# Reading a nanobody interface on a Lysobacter DUF2188 protein

A tryptophan sits on a strand just after two glycines, offering a binder a broad ring beside a stretch of nearly bare backbone. It belongs to the target, a DUF2188 domain-containing protein from Lysobacter, and the binder is a nanobody. Every structure here, and every gain or loss, is estimated by computation rather than measured.

Target sequence: MRRVTFYAMQVGDHWEVACSQRGIEPQRHEDRARALAAAQEGAQGLWARERIATAVVVSEDDGGWHQAATYGDLLDF

Starting nanobody: QVQLQESGGGLVQAGGSLRLSCAVSGIISSIEPIYWYRQAPGKQRELVAIIFAYGLLIYADSAKGRFTISRDNTKNTVYLQMDNLKPEDTAVYYCNAFALGRNYWGQGTQVTVSS

Backbone model:
């Protein structure tokens, strides 16, 4: 099983949070801190409620990504 | 590992169109989102568009209404259709994937828009 990933990303002059799984709508945020907090809340909440392993991935200033957090373990990973 | 190969760049007059392709291969290509970035000389790479495997599309403001990202899963290829091109769109265009904690980038394809 792969982690369900929440992406906190800079899109021009604003930030967005999107999810790798359908059913969770993208959300606009005015800055990085708010986007990251929302992504972490979504990822942590999905693990807490559903026991679905999750990750948070954050965009870098010059493109690309890093993994900022994980919630839950992947037993077959 | 993931491999990305861009193609379709070239010289085009302002107002013209190009379609870029990103051929994706490797272990995780069908599940991960694919990103288009561009980099003009002397500038940082900037996000242009994202396509998620389930079909969600995200565009930077500079691309909205002019660029369309799409995917052909039978060919493992992501496209960027660029219409009404402007000199400001001149850049090297890169596709990117993030998988297994790592960034994967193609070599880039040059788009040059003459006035």
């Amino acid at each position: 099983m792969r982690r369900v990933t929440f992406y906190a990303m800079q899109v021009g002059d604003h930030w967005e949070v999107a999810c790798s799984q359908r059913g969770i709508e993208p959300q606009r945020h005015e800055d990085r801190a708010r986007a990251l907090a929302a992504a972490q809340e979504g990822a942590q909440g999905l693990w807490a409620r559903e026991r679905i392993a999750t990750a948070v991935v954050v965009s870098e200033d010059d493109g690309g990504w890093h993994q900022a957090a994980t919630y839950g373990d992947l037993l077959d990973f | 590992q993931v491999q990305l190969q861009e193609s379709g760049g070239g010289l085009v007059q302002a107002g013209g169109s190009l379609r870029l392709s990103c051929a994706v291969s490797g272990i995780i290509s069908s599940i991960e989102p694919i990103y288009w970035y561009r980099q003009a000389p002397g500038k940082q790479r900037e996000l242009v568009a994202i396509i998620f495997a389930y079909g969600l599309l995200i565009y930077a403001d500079s691309a909205k209404g002019r660029f369309t990202i799409s995917r052909d899963n039978t060919k493992n290829t992501v496209y960027l259709q660029m219409d009404n091109l402007k000199p400001e769109d001149t850049a090297v265009y890169y596709c990117n994937a993030f998988a297994l904690g790592r960034n994967y980038w193609g070599q880039g394809t040059q788009v040059t828009v003459s006035s």

Numbering runs sequentially along each chain, with no antibody scheme. At the start, the nanobody's Tyr35 and CDR3 surround target Trp65, its framework meets target Asp62 to Gly64, and its CDR2 reaches from target Tyr7 to the Ser20–Arg22 loop. Each mutant is made from, and compared with, the best design so far, called the working design.

## The rim at target Arg2 and Gln67

Ile31Leu/Gly101Asn changes a CDR1 residue resting on target Arg2 and a CDR3 glycine with no steady contact. The mutant ranks better and becomes the working design. Leu31 still rests on target Arg2, while Asn101 grazes target Gln67. An amide may suit that polar neighbor, but either substitution could explain the gain.

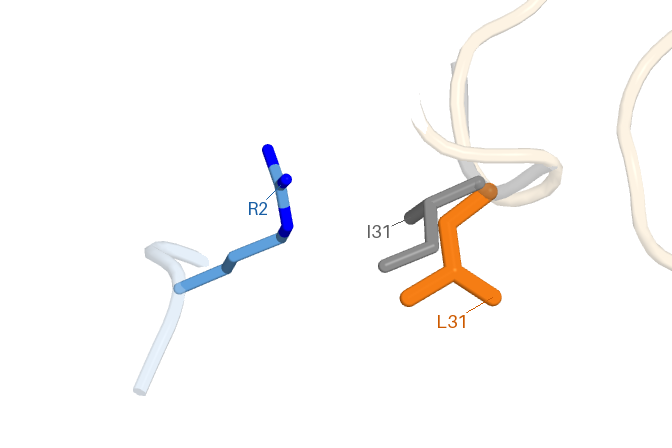
Ile31Leu beside target Arg2, with the old side chain gray, the new one orange and target residues blue. Throughout, dashed lines are the polar contacts of just the one model drawn; the discussion ignores those that don't recur across predictions.

## The Ser20 loop and the Trp65 strand of the target

Tyr54Trp/Asn103Val alters two residues that hydrogen-bond to target backbone. Tyr54 in CDR2 bonds to target Cys19 and Arg22 and lies along the loop, while Asn103 in CDR3 bonds to target Trp65 and touches Gly64. The result is far inferior by the score. Trp54 keeps the Cys19 bond but not the Arg22 one. Valine's side chain cannot hydrogen-bond, and nanobody Tyr37 also loses its bonds to target Gly64 and Trp65, so the hold on this strand probably suffers.

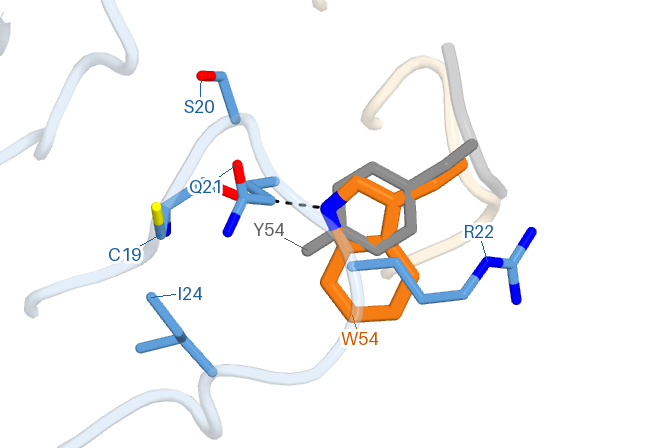
Tyr54Trp against target Cys19 to Arg22.

Phe52Ile/Phe98Leu removes a CDR2 ring that covers target Tyr7, Ala18 and Ser20, and a CDR3 ring that covers target Val57, Trp65 and His66. It ranks far worse. Ile52 no longer reaches Ala18, nor Leu98 His66, which suggests that these patches need breadth as well as hydrophobicity.

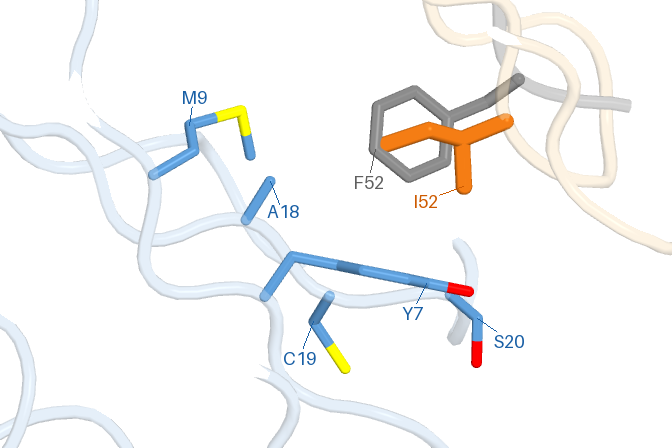
Phe52Ile near target Tyr7, Ala18 and Ser20.

Pro33Tyr/Phe98Ser replaces the same CDR3 ring, along with a CDR1 proline that leans on target Tyr7. This mutant is also much inferior by the score. Tyr33 touches target Tyr7 and Trp65, but Ser98 finds no steady partner and the nanobody shifts. The added ring apparently cannot stand in for the lost one.

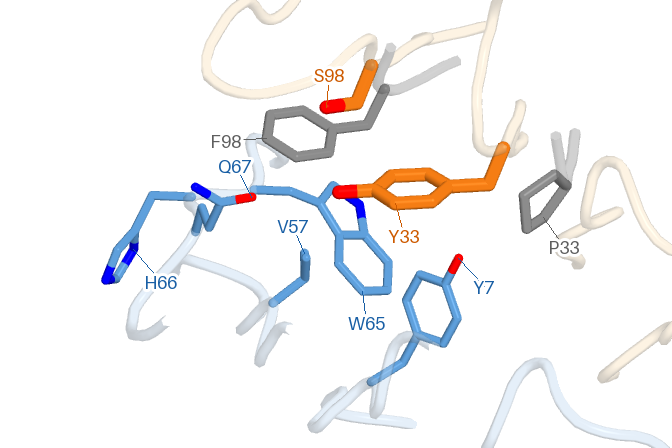
Pro33Tyr/Phe98Ser around target Tyr7, Val57, Trp65 and His66.

## The edges at target Arg2 and Val11

Leu31Phe/Tyr59Arg enlarges the residue on target Arg2 and puts a charge where CDR2 only brushes target Val11. It ranks worse. Both new side chains keep those contacts, so the local picture explains little, although nanobody Tyr54 loses its backbone bond to target Arg22.

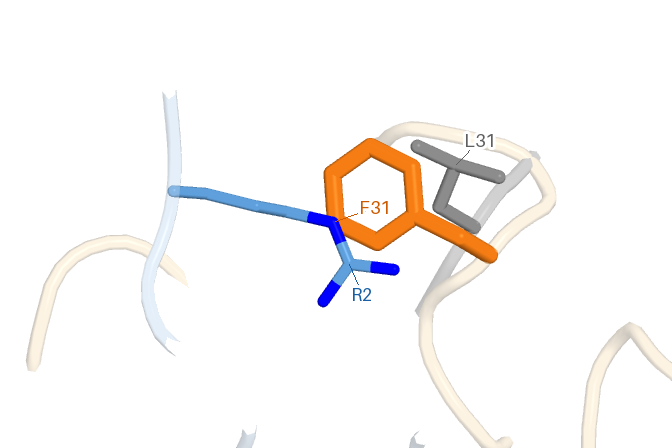
Leu31Phe beside target Arg2.

## The face around target Tyr7 and Trp65

Phe52Leu/Asn103Tyr trims the ring over target Tyr7 and Ala18 and replaces the amide bonded to the target Trp65 backbone. The mutant ranks far worse. No reliable arrangement of the complex emerges, leaving no new contacts to interpret.

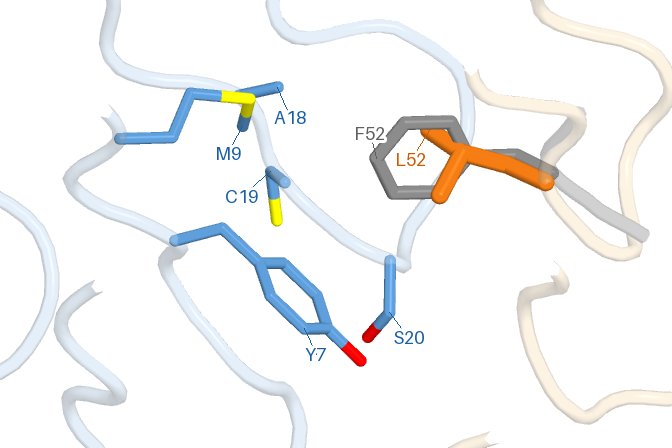
Phe52Leu, overlaid on the working design's pose, near target Tyr7, Ala18 and Ser20.

In Tyr54Ile/Phe98Ala, aliphatic side chains replace the rings on the target's Ser20 loop and Trp65 patch. By the score it is far inferior. Its placement is again uncertain, though losing aromatic surface at two separate patches is a plausible cause.

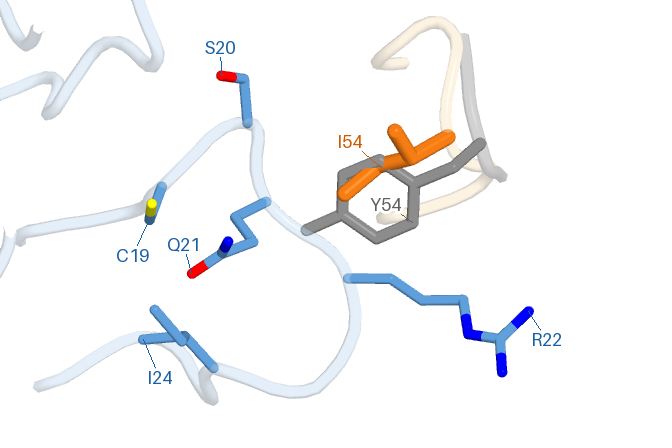
Tyr54Ile with target Cys19 to Arg22.

Pro33Ala/Ile58Thr shrinks the residues touching target Tyr7 and Met9, respectively. It ranks much worse. Ala33 has no lasting contact, and Thr58 in CDR2 only skims target Met9, Val11 and Glu16. Both seem to give up nonpolar packing for little return.

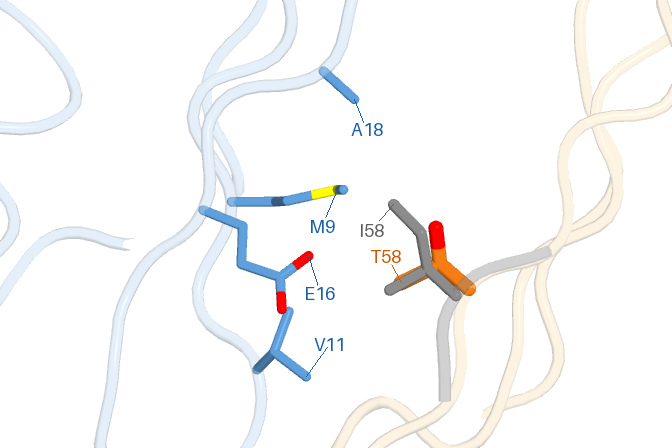
Ile58Thr near target Met9, Val11 and Glu16.

Pro33Asn/Tyr54Asn puts amides in place of the proline on target Tyr7 and the tyrosine along the target loop. Superior by the score, it becomes the working design. Asn33 hydrogen-bonds to target Tyr7, and Asn54 to the backbone of target Cys19 and Ser20, while nanobody Asn101 settles against target Gln67. Well-placed polar bonds may repay the lost packing, though the two contributions cannot be separated.

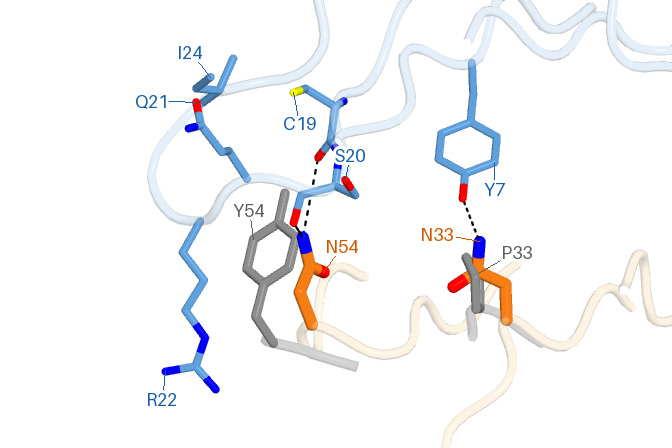
Pro33Asn/Tyr54Asn with target Tyr7 and Cys19 to Arg22.

Asn33Trp/Phe52Leu exchanges the amide now bonded to target Tyr7 and the ring on target Tyr7 and Ala18. This pair ranks far worse. Trp33 spreads across target Tyr7, Val57 and Trp65, Leu52 moves to target Ser20, and the shifted framework loses its contacts with target Asp62. The bulky indole may be pushing the nanobody out of register.

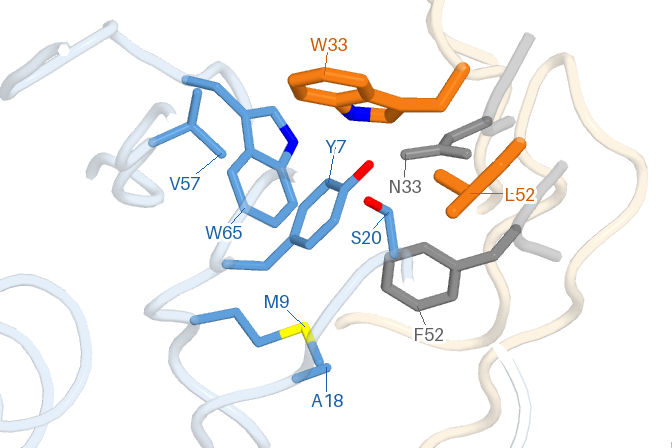
Asn33Trp/Phe52Leu among target Tyr7, Ala18, Ser20, Val57 and Trp65.

Tyr35His/Asn103Arg changes two partners of target Trp65, the CDR1 ring that presses on it and the amide that bonds to its backbone. The mutant is far inferior by the score and has no dependable pose. A long, charged arginine may fit poorly so close to the strand, but that is conjecture.

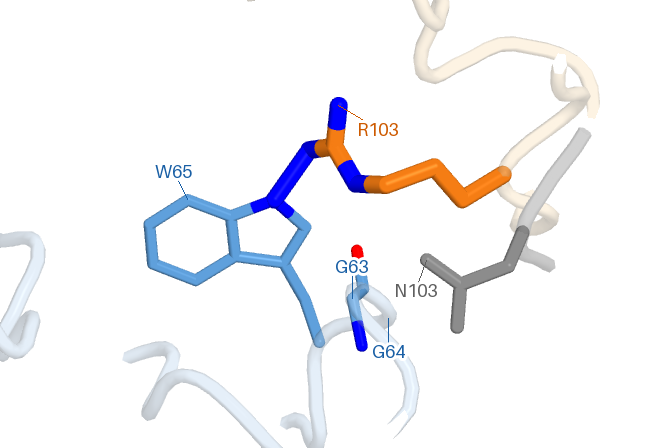
Asn103Arg beside target Gly63, Gly64 and Trp65.

Tyr35Val/Asn54Tyr shrinks that same neighbor of target Trp65 and restores tyrosine where Asn54 bonds to target Cys19 and Ser20. It ranks better, and both substitutions carry forward. Val35 still touches target Trp65, now joined by nanobody Ile50. Tyr54 again lies along the loop, its backbone bonding to target Arg22. The gain may reflect a snugger fit around the tryptophan, renewed loop coverage, or both.

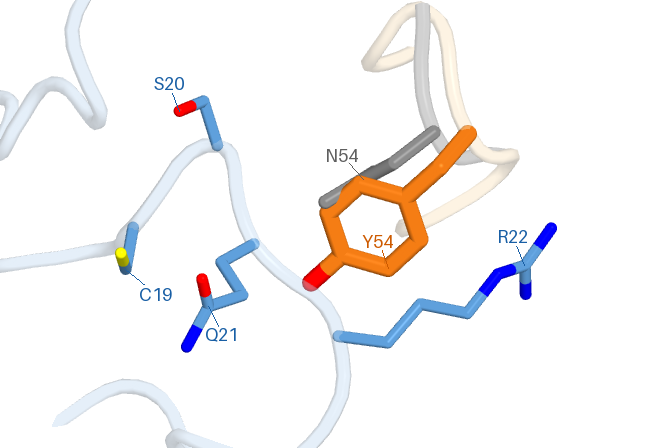
Asn54Tyr against target Cys19 to Arg22.

Phe52Leu/Asn101Gly removes the ring that now spans target Tyr7, Met9 and Ala18, and the side chain on target Gln67. The score puts it below the working design. Leu52 retains only Tyr7, and Gly101 makes no steady contact, so reduced coverage at either site could be responsible.

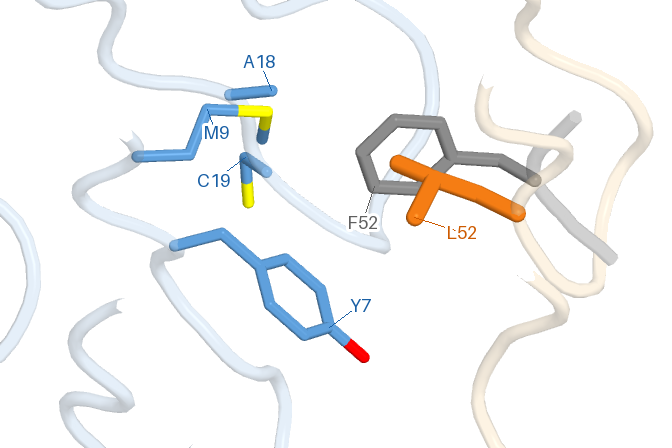
Phe52Leu near target Tyr7, Met9 and Ala18.

## The backbone at target Gly64 and Trp65

Tyr59Arg/Asn103Ala alters the glancing contact with target Val11 and removes the amide against target Gly64 and Trp65. It ranks far worse. Arg59 remains marginal, Ala103 hardly reaches Trp65, and nanobody Tyr37 loses its bond to target Gly64. The missing backbone bonds are the likelier cause.

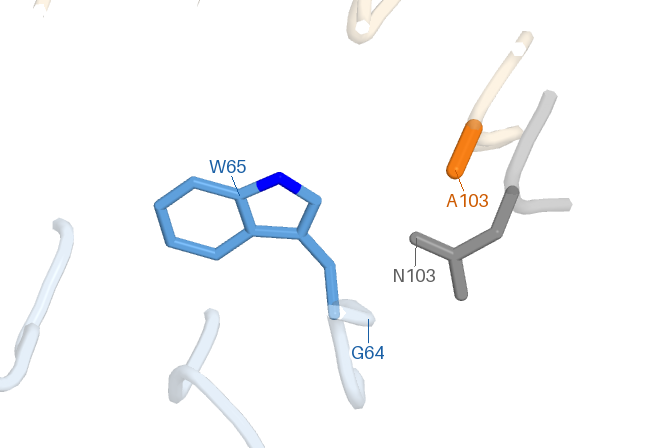
Asn103Ala beside target Gly64 and Trp65.

Asn101Tyr/Asn103Trp swaps the CDR3 amides on target Gln67 and the Trp65 backbone for large rings. The outcome is much inferior by the score. Tyr101 merely grazes target Arg3, and Trp103 meets target Trp65 without the hydrogen bond. Nanobody Tyr37 again lets go of target Gly64, as it does in the Val103 and Ala103 mutants, hinting that Asn103 helps align the framework.

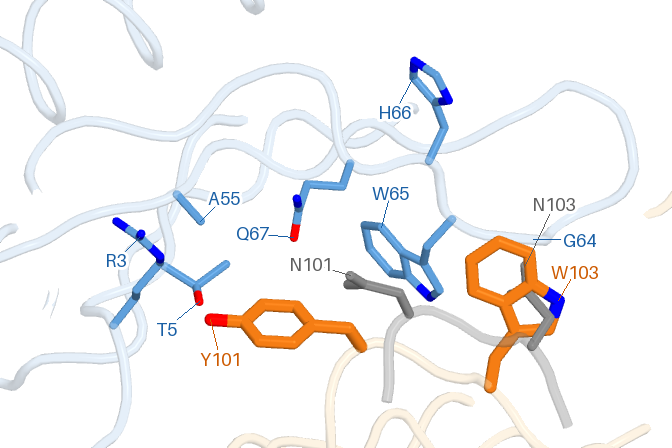
Asn101Tyr/Asn103Trp with target Arg3 and Gly64 to Gln67.

## The patch at target Tyr7, Met9 and Ala18

Phe52Arg/Leu56His brings polar groups to CDR2, replacing the ring on this patch and the leucine on target Pro26. It ranks far worse. His56 keeps its predecessor's contact, whereas Arg52 trades the ring's packing for a bond to the target Cys19 backbone, probably a poor exchange on a largely nonpolar surface.

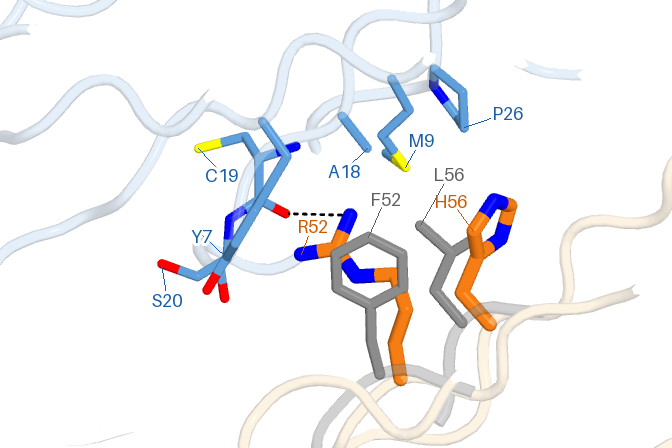
Phe52Arg/Leu56His with target Tyr7, Met9, Ala18, Cys19 and Pro26.

Asn33His/Phe52Tyr replaces the amide bonded to target Tyr7 and adds a hydroxyl to the ring on the patch. The mutant is far inferior by the score. His33 lies against target Tyr7 and Trp65 without the hydrogen bond, and Tyr52 keeps target Tyr7 and Ala18 but loses Met9. This area seems sensitive even to modest changes in shape and polarity.

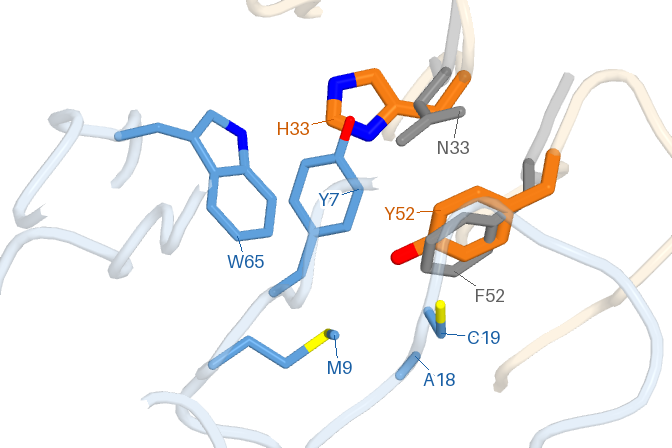
Asn33His/Phe52Tyr around target Tyr7, Met9, Ala18 and Trp65.

## The whole interface

The best design is Ile31Leu/Pro33Asn/Tyr35Val/Gly101Asn, with position 54 back at its original tyrosine. It ranks far better than the start, and its interface is predicted with confidence.

Final nanobody: QVQLQESGGGLVQAGGSLRLSCAVSGIISSLENIVWYRQAPGKQRELVAIIFAYGLLIYADSAKGRFTISRDNTKNTVYLQMDNLKPEDTAVYYCNAFALNRNYWGQGTQVTVSS

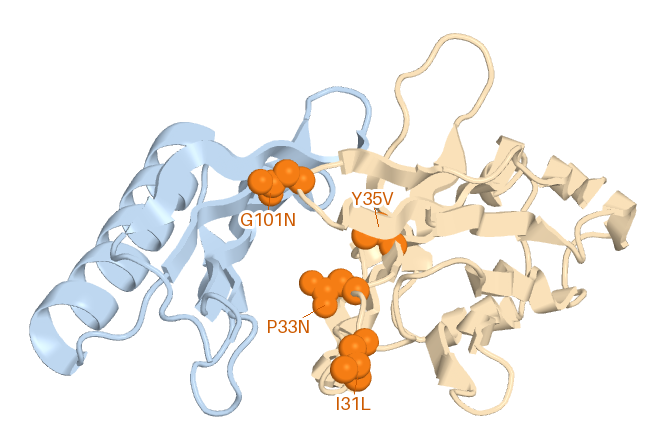
The final complex, with the target pale blue, the nanobody pale orange and side chains that differ from the start as orange spheres.

Because substitutions come in pairs, preferences at single positions are inferences. Along the target's Trp65 strand, the predictions favor a nanobody with an aromatic Phe98, a compact hydrophobic Val35 beside Ile50, and short amides: Asn103 bonding to the backbone, Asn96 to Trp65, and Asn101 touching Gln67. Framework Tyr37, Gln44, Arg45 and Trp105, never varied here, cover target Asp62 to Gly64.

Across the rest of the site, the predictions favor a plain phenyl ring at nanobody position 52 over target Tyr7, Met9 and Ala18, and a small hydrogen-bonding side chain at 33. Position 54 can engage the target loop with either tyrosine or asparagine. The predictions disfavor replacing Phe52 or Asn103, shrinking Phe98, and putting an aromatic ring at 33, even where the new side chain finds contacts of its own.